The starting design is an antibody Fv modelled against a DUF4911 domain-containing protein from Syntrophobacteraceae. Its light chain (LC) lies across two target helices, while its heavy chain (HC) meets the neighbouring loops. All structures and outcomes here come from a structural model, so they are plausible but untested predictions.

Target sequence: MDPRRCSVYEVVLNPASIHLLTSIVEAYEGVGTVTTVDRRLALVHISTAPGCEDVVRAVVEAERLRLGIRSVRETNRFAP

Starting design: VH: EVQLQQSGAELVKPGASVKLSCTASGFPFTNGFMHWVKQRPEQGLEWIGRIDLSNGQTKYDPKFQGKATITADTSSNSAYLQLSSLTSEDTAVYYCSRMYGPGYFAYWGQGTLVTVSA VL: DIQMTQSPSSLSASLGGKVTITCKASQDVYRLVAWYQHKPGKGPRLLIHYASLLAPGIPSRFSGSGSGRDYSFSISNLEPEDIATYYCLQLNSIKTFGGGTKLEIK

Predicted structure:
């Protein structure tokens, strides 16, 4: 069993929009957590709870233009 | 089969306090938030606030600061809404809800009618 | 608080028809809008979240759209079971419902 598996989305966006993306994801209680990896490059990770991947993908795609999202990549990271 | 069972109707006098309960079953109780929502007769819905069931932290709409107190008791799988200094504007149906979480389902209790009458 | 101005407050429509309900937010809510159906004696039922995503088990005759401050919700092919009051809800930190729309079907 993989009890702590989560999907991580690496997102590069407009630096001024990081807090907006964070607010959007965190409005879905229990869906995911946004971590800023590099504020200057505006690289963030969205750690996504199991079963919530469709919501996170839908949010990111819907906000691509408005938040200046330049890239999105799903990784296979697991929680420590 | 998530269920939220709320306590029965209340008839109370102005100035009193009342404590409403919402008992959860069919899911891990401490996993997420419990929300409270007010519906006045023939009027719309108002969000009161919520409690983080994992740590007890609360957040309220400013309109309900001082009016509402949300608590939880993990040993009984229950959340509570206390309303103080009751007035006729507090006459309403009150719902508990688990509105978000894995799976995007919102679950609601059946509602508790509170009637404030002299 | 973010205000949600919902229009109209009531509607009357025919079976098989279509209705549209709107909500306007006092500021950008970033598509964090849900739509609920509420019938007397029951808790509200989630229909739409994130402005346009159907909740599980909800028929596709329910739809939502919008961005920024302006959001719309529609029901096509109206059925008798759709008699209810409908609410938008903005999902930011302090949650705010619209005023509701009572739908009657002839």
């Amino acid at each position: 069993m993989d009890p702590r598996r989560c999907s991580v989305y690496e997102v590069v966006l407009n630096p001024a929009s990081i807090h907006l993306l964070t607010s959007i994801v965190e409005a879905y209680e229990g869906v995911g957590t946004v971590t800023t990896v590099d504020r200057r490059l505006a690289l963030v990770h969205i750690s996504t709870a199991p079963g919530c991947e469709d919501v996170v993908r839908a949010v990111v795609e819907a906000e691509r233009l408005r938040l200046g999202i330049r890239s999105v990549r799903e990784t296979n990271r697991f929680a420590p | 089969e998530v269920q939220l069972q709320q306590s029965g109707a209340e008839l109370v006098k102005p100035g009193a306090s009342v404590k409403l309960s919402c008992t959860a079953s069919g899911f891990p109780f401490t996993n997420g938030f419990m929300h409270w929502v007010k519906q006045r007769p023939e009027q719309g819905l108002e969000w009161i606030g919520r409690i983080d069931l994992s740590n007890g932290q609360t957040k309220y709409d400013p309109k309900f600061q001082g009016k509402a107190t949300i608590t939880a008791d993990t040993s009984s799988n229950s959340a509570y809404l206390q309303l103080s200094s009751l007035t006729s504007e507090d006459t309403a149906v009150y719902y508990c809800s688990r509105m978000y979480g894995p799976g995007y389902f919102a679950y609601w209790g059946q509602g508790t009618l509170v009637t404030v009458s002299a | 608080d973010i205000q949600m101005t919902q229009s109209p407050s009531s509607l009357s429509a025919s079976l098989g028809g279509k209705v549209t309900i709107t909500c306007k937010a006092s500021q950008d809510v970033y598509r964090l809008v849900a739509w609920y159906q509420h019938k007397p004696g029951k808790g509200p039922r989630l229909l739409i979240h994130y402005a346009s995503l159907l909740a599980p088990g909800i028929p596709s005759r329910f739809s939502g759209s919008g961005s920024g401050r302006d959001y719309s919700f529609s029901i096509s092919n109206l059925e008798p079971e759709d008699i209810a009051t409908y609410y938008c809800l903005q999902l930011n930190s302090i949650k705010t419902f619209g005023g509701g729309t009572k739908l009657e079907i002839k």

Numbering runs sequentially along each chain. LC Y30 and L32 cover a largely nonpolar patch formed by target L20, I24, A27 and Y28. LC Y50 lies against target Y28, V59 and A62 and hydrogen-bonds to E63 and the backbone of Y28. HC F33, H35 and G101 gather around target E29. Each round is compared with the baseline, the best design so far.

Round 1 changes R to E at LC position 31 and L to E at LC position 32. R31 grazes target A62, E63 and R66, while L32 rests on I24, A27 and Y28. The variant is a much poorer predicted binder, with no reliable placement on the target. Charge on a nonpolar patch and repulsion from target E63 are both plausible causes.

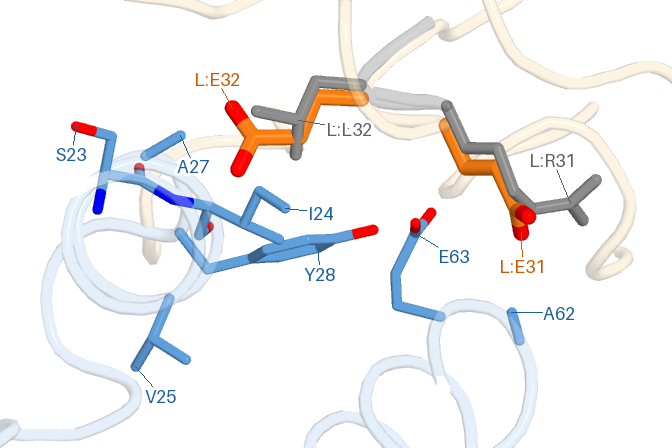
LC R31E and L32E near target I24, Y28 and E63, with old side chains gray, new ones orange and target residues blue. These views use one predicted model apiece and draw its polar contacts as dashes; the description keeps to bonds found in a majority of the models.

Round 2 makes three HC mutations: D to N at position 52, Y to P at 104 and F to P at 105. None of the original residues touches the target consistently. The result is neither a better nor a poorer predicted binder, and the baseline stays. Only P104 finds a contact, with target Y28, so these positions appear fairly permissive.

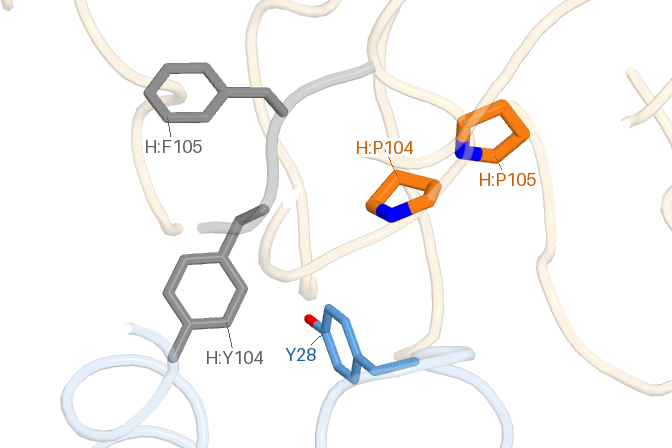
HC Y104P and F105P with target Y28.

Round 3 changes H to V at LC position 49 and Y to V at LC position 50. Both original residues hydrogen-bond to target Y28, and Y50 also reaches the second helix. This gives a poorer predicted binder whose position is uncertain. Valine is short and has no polar side-chain group, so it probably cannot replace those interactions.

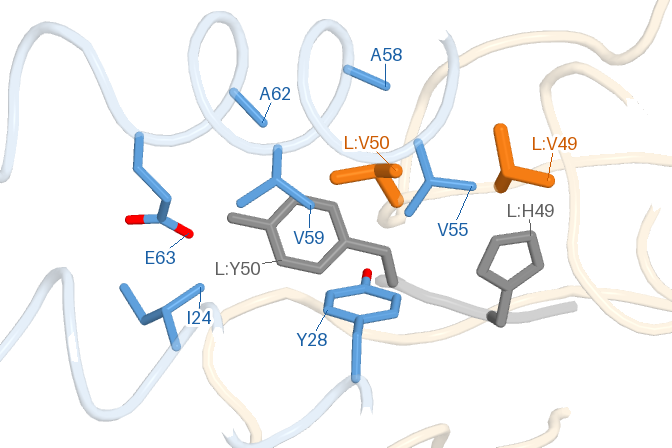
LC H49V and Y50V near target Y28, V59 and E63.

Round 4 combines Y to R at HC position 100, Y to F at LC position 50 and L to E at LC position 91. Y100 brushes target E29, Y50 bridges the helices, and L91 just reaches A27. A poorer predicted binder results, without a dependable orientation. Phenylalanine lacks the hydroxyl suited to bonding with target E63, though either new charge could also be responsible.

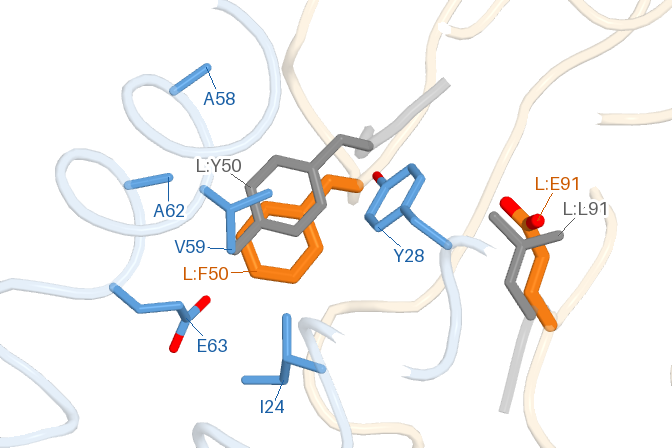
LC Y50F and L91E with target Y28, A62 and E63.

Round 5 changes Y to N at HC position 100, Y to M at HC position 104 and R to D at LC position 31. Y100 lightly touches target E29, Y104 has no lasting contact, and R31 skims the second helix. The combination is a poorer predicted binder that the model cannot place securely. As in round 1, an acid near target E63 is a suspect, but so is losing the ring of Y100.

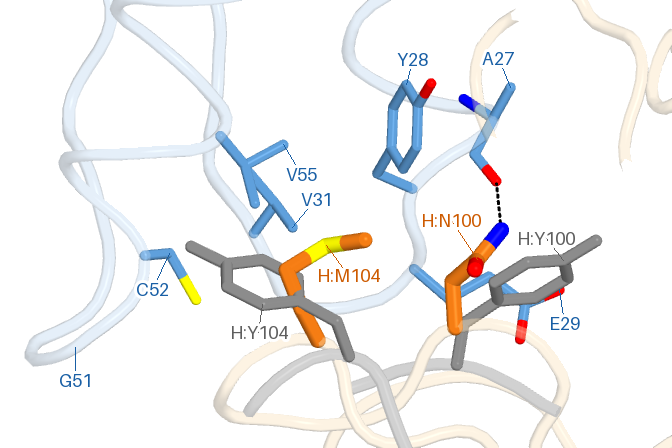
HC Y100N and Y104M near target Y28, E29 and V55.

Round 6 changes L to I at LC position 91 and N to F at LC position 92, both in CDR-L3. L91 grazes target A27, and N92 has no regular partner. The pair yields a better predicted binder and becomes the baseline. I91 now rests against target Y28, F92 brushes S23, and LC Y50 adds contact with A58. Extra nonpolar coverage probably helps, although neither mutation is tested alone.

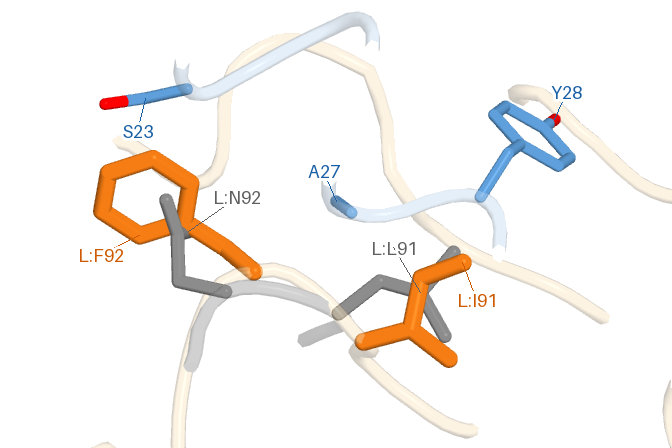
LC L91I and N92F with target S23, A27 and Y28.

Round 7 changes L to Y at LC position 32 and Y to W at LC position 50. Both original residues lie against target Y28, in the middle of the interface. The enlarged side chains make a far poorer predicted binder, with no clear docking arrangement. Crowding at this closely fitted centre is a likely explanation.

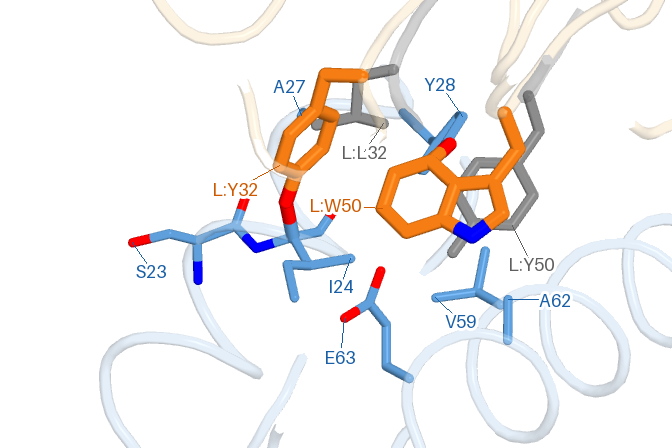
LC L32Y and Y50W around target I24, Y28 and V59.

Round 8 changes F to L at HC position 105, Y to E at LC position 30 and L to M at LC position 32. F105 makes no stable contact, Y30 covers target L20, I24 and R66, and L32 sits beside it. This is a much poorer predicted binder, and its contacts cannot be trusted. Glutamate may suit the nonpolar patch badly, and flexible methionine may fit less snugly than leucine.

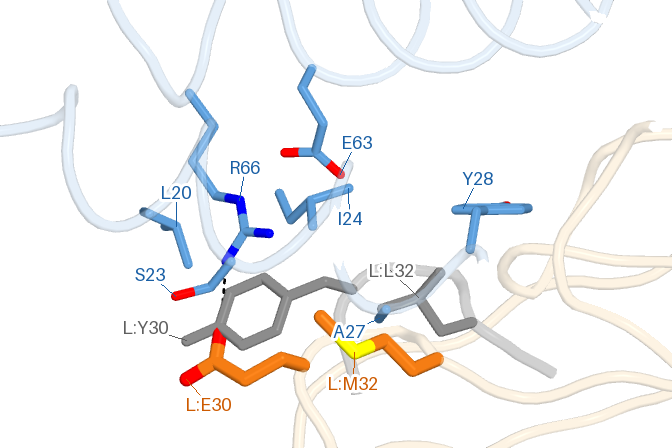
LC Y30E and L32M near target L20, I24 and R66.

Round 9 brings together F to L at HC position 33, D to H at LC position 28 and L to Y at LC position 32. F33 lies against target E29, D28 forms a salt bridge with R66, and L32 covers the nonpolar patch. The outcome is a far poorer predicted binder with no settled placement. Tyrosine at 32 recurs from round 7, which suggests crowding, but the other mutations also disturb contacts.

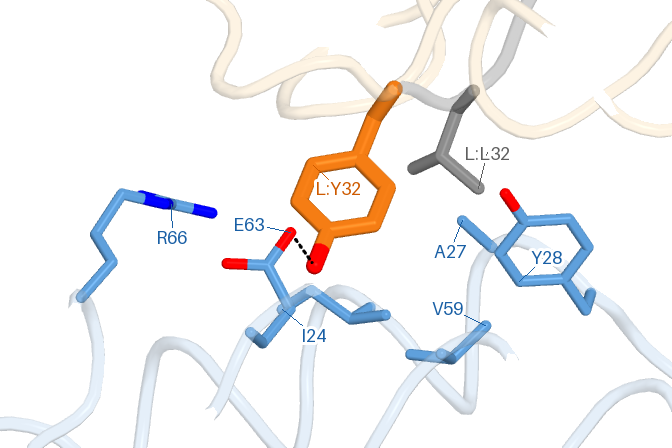
LC L32Y with target I24, A27 and Y28.

Round 10 changes Y to R at LC position 50 and I to L at LC position 91. Y50 spans the helices, and I91 contacts target Y28. The model returns a much poorer predicted binder and cannot orient it reliably. Since the starting design accommodates L91, suspicion falls mainly on arginine, which puts charge where a ring met nonpolar surface.

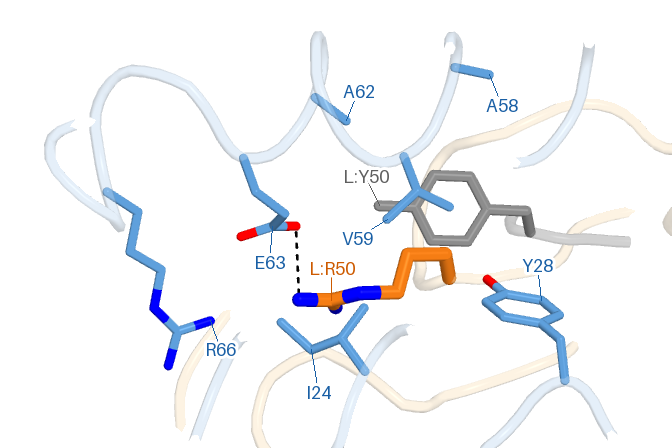
LC Y50R near target Y28, V59 and E63.

Round 11 changes M to R at HC position 99 and L to K at LC position 32. M99 just touches target E29, while L32 contacts I24, A27 and Y28. This variant is a far poorer predicted binder, lacking a credible fit. Together with round 1, it suggests that the patch disfavours either charge, though R99 may contribute.

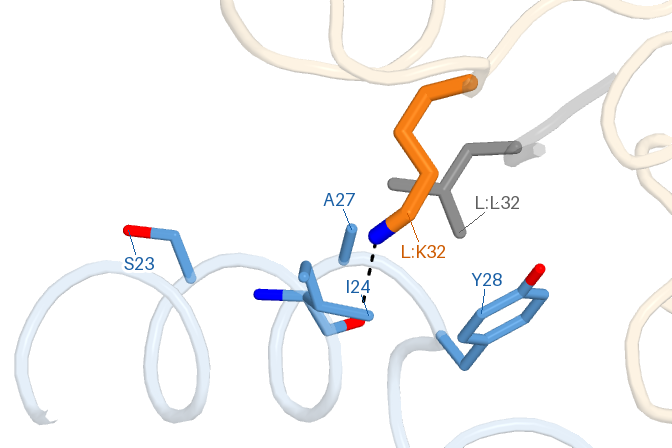
LC L32K with target I24, A27 and Y28.

Round 12 changes Y to A at LC position 30 and K to Q at LC position 95. Y30 covers target L20, I24 and R66, and K95 forms a salt bridge with E29. As a predicted binder it is about level with the baseline, which is kept. A30 retains only target I24, and Q95 loses the bridge. Neither the ring nor that charge pair seems essential.

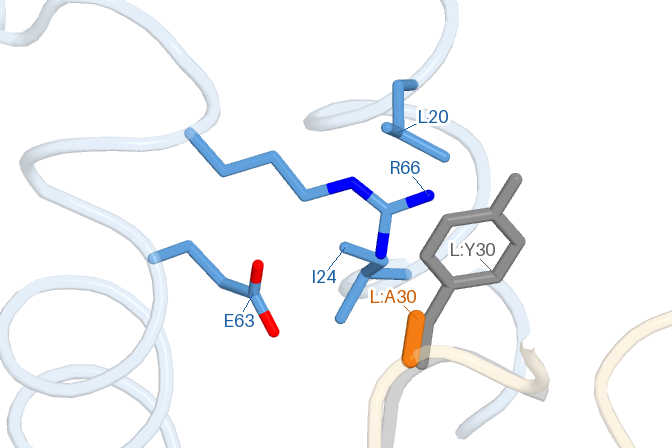
LC Y30A near target L20, I24 and R66.

Round 13 changes F to Y at HC position 105, D to K at LC position 28 and Y to K at LC position 50. F105 has no consistent contact, D28 pairs with target R66, and Y50 joins the helices. The design is a much poorer predicted binder with an unresolved position. K28 may repel target R66, and K50 gives up the ring's broad contact.

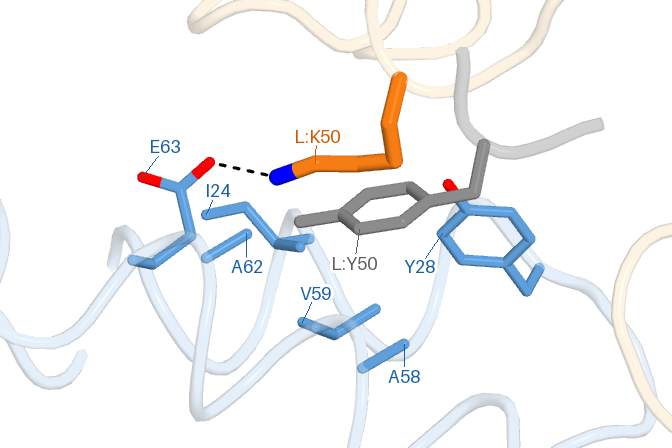
LC Y50K with target Y28, V59 and E63.

Round 14 changes Y to L at HC position 104, Y to H at LC position 30 and L to Y at LC position 53. Y104 has no steady partner, Y30 covers target L20, I24 and R66, and L53 touches A58. Together they give a better predicted binder, and all are carried forward. L104 meets target V55, H30 hydrogen-bonds to R66, and Y53 covers A58 and A62. LC Y50 also gains contact with target I24 and E63. Wider coverage of the second helix seems to outweigh the hydrogen bonds lost by HC H35 and LC H49.

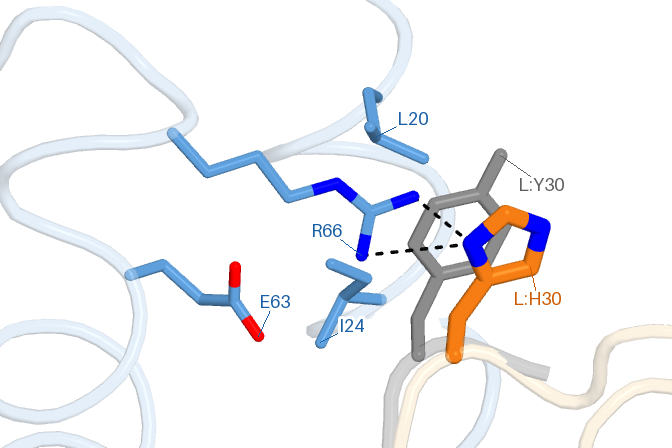
LC Y30H near target L20, I24 and R66.

Round 15 changes L to V at LC position 32 and S to G at LC position 93. L32 rests on target I24, A27 and Y28, while S93 has no persistent contact. The variant is a better predicted binder and replaces the baseline. V32 keeps target I24 and Y28, LC R31 gains a salt bridge with E63, and LC F92 settles against S23. LC I91 loses its contact with target Y28, and LC Y50 its bond to that residue's backbone. A smaller side chain or a more flexible loop may let the chain reseat.

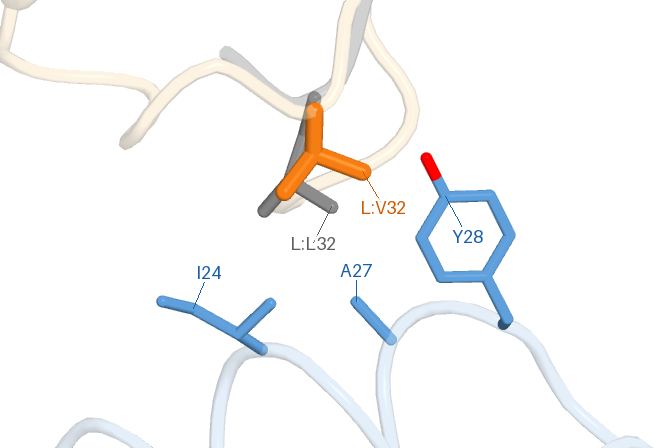
LC L32V with target I24, A27 and Y28.

Round 16 changes F to Y at HC position 33 and V to L at LC position 32. F33 lies against target E29 and G30, and V32 against I24 and Y28. The result is a comparable predicted binder, so the baseline stands. Y33 keeps the same contacts and L32 regains target A27. LC I91 returns to target Y28, while the R31 bridge and the close F92 contact disappear. Valine and leucine both appear acceptable.

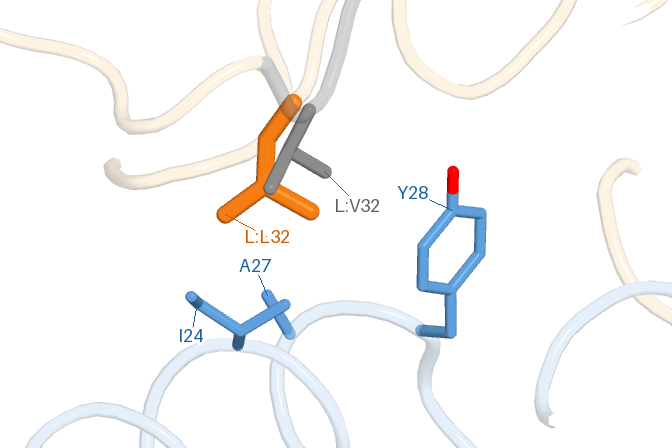
LC V32L with target I24, A27 and Y28.

Round 17 changes F to S at HC position 33 and V to I at LC position 32. The original residues again cover target E29 and G30, and I24 and Y28, respectively. This pairing is a far poorer predicted binder. S33 hydrogen-bonds to target E29 and HC R50 moves against it, but the ring's coverage is gone, as is LC F92's close contact with S23. I32 touches the same residues as leucine, so losing the ring is the likelier cause, though this is not isolated.

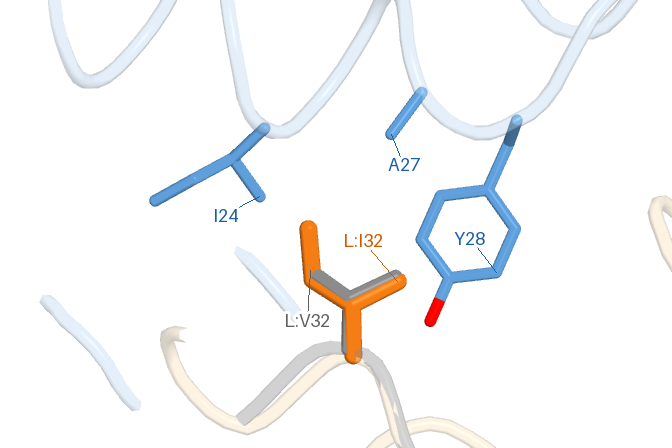
LC V32I with target I24, A27 and Y28.

The best design comes from round 15 and carries HC L104 with LC H30, V32, Y53, I91, F92 and G93. It is a far better predicted binder than the starting design, with moderate confidence in the modelled interface.

Final design: VH: EVQLQQSGAELVKPGASVKLSCTASGFPFTNGFMHWVKQRPEQGLEWIGRIDLSNGQTKYDPKFQGKATITADTSSNSAYLQLSSLTSEDTAVYYCSRMYGPGLFAYWGQGTLVTVSA VL: DIQMTQSPSSLSASLGGKVTITCKASQDVHRVVAWYQHKPGKGPRLLIHYASYLAPGIPSRFSGSGSGRDYSFSISNLEPEDIATYYCLQIFGIKTFGGGTKLEIK

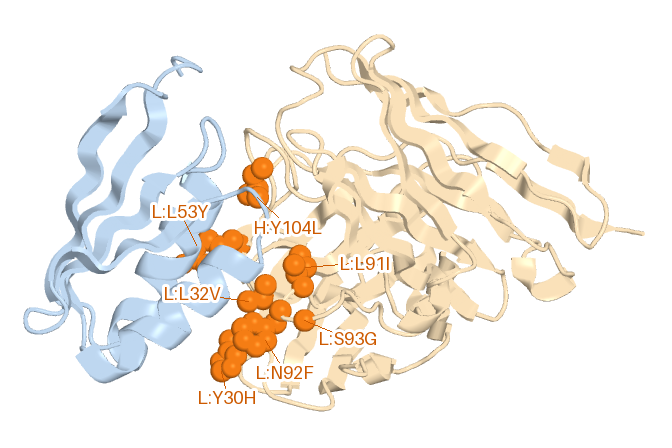
The final complex, with the target pale blue, the binder pale orange and side chains that differ from the start as orange spheres.

For this target, the predictions favour tyrosine at LC 50, spanning the helices and hydrogen-bonding to target E63, and valine or leucine at LC 32, against target I24 and Y28. Around that centre, they favour nonpolar residues at LC 91 and 92 and HC 104, tyrosine at LC 53, and histidine at LC 30 near target R66. Target E29 is best met by an aromatic ring at HC 33, with HC R50 and LC K95 supplying salt bridges, while LC R31 complements target E63. The predictions argue against replacing LC Y50, placing charge or a large ring at LC 32, putting an acid at LC 31, or shrinking HC 33. Because the mutations come in groups, each of these preferences remains an inference.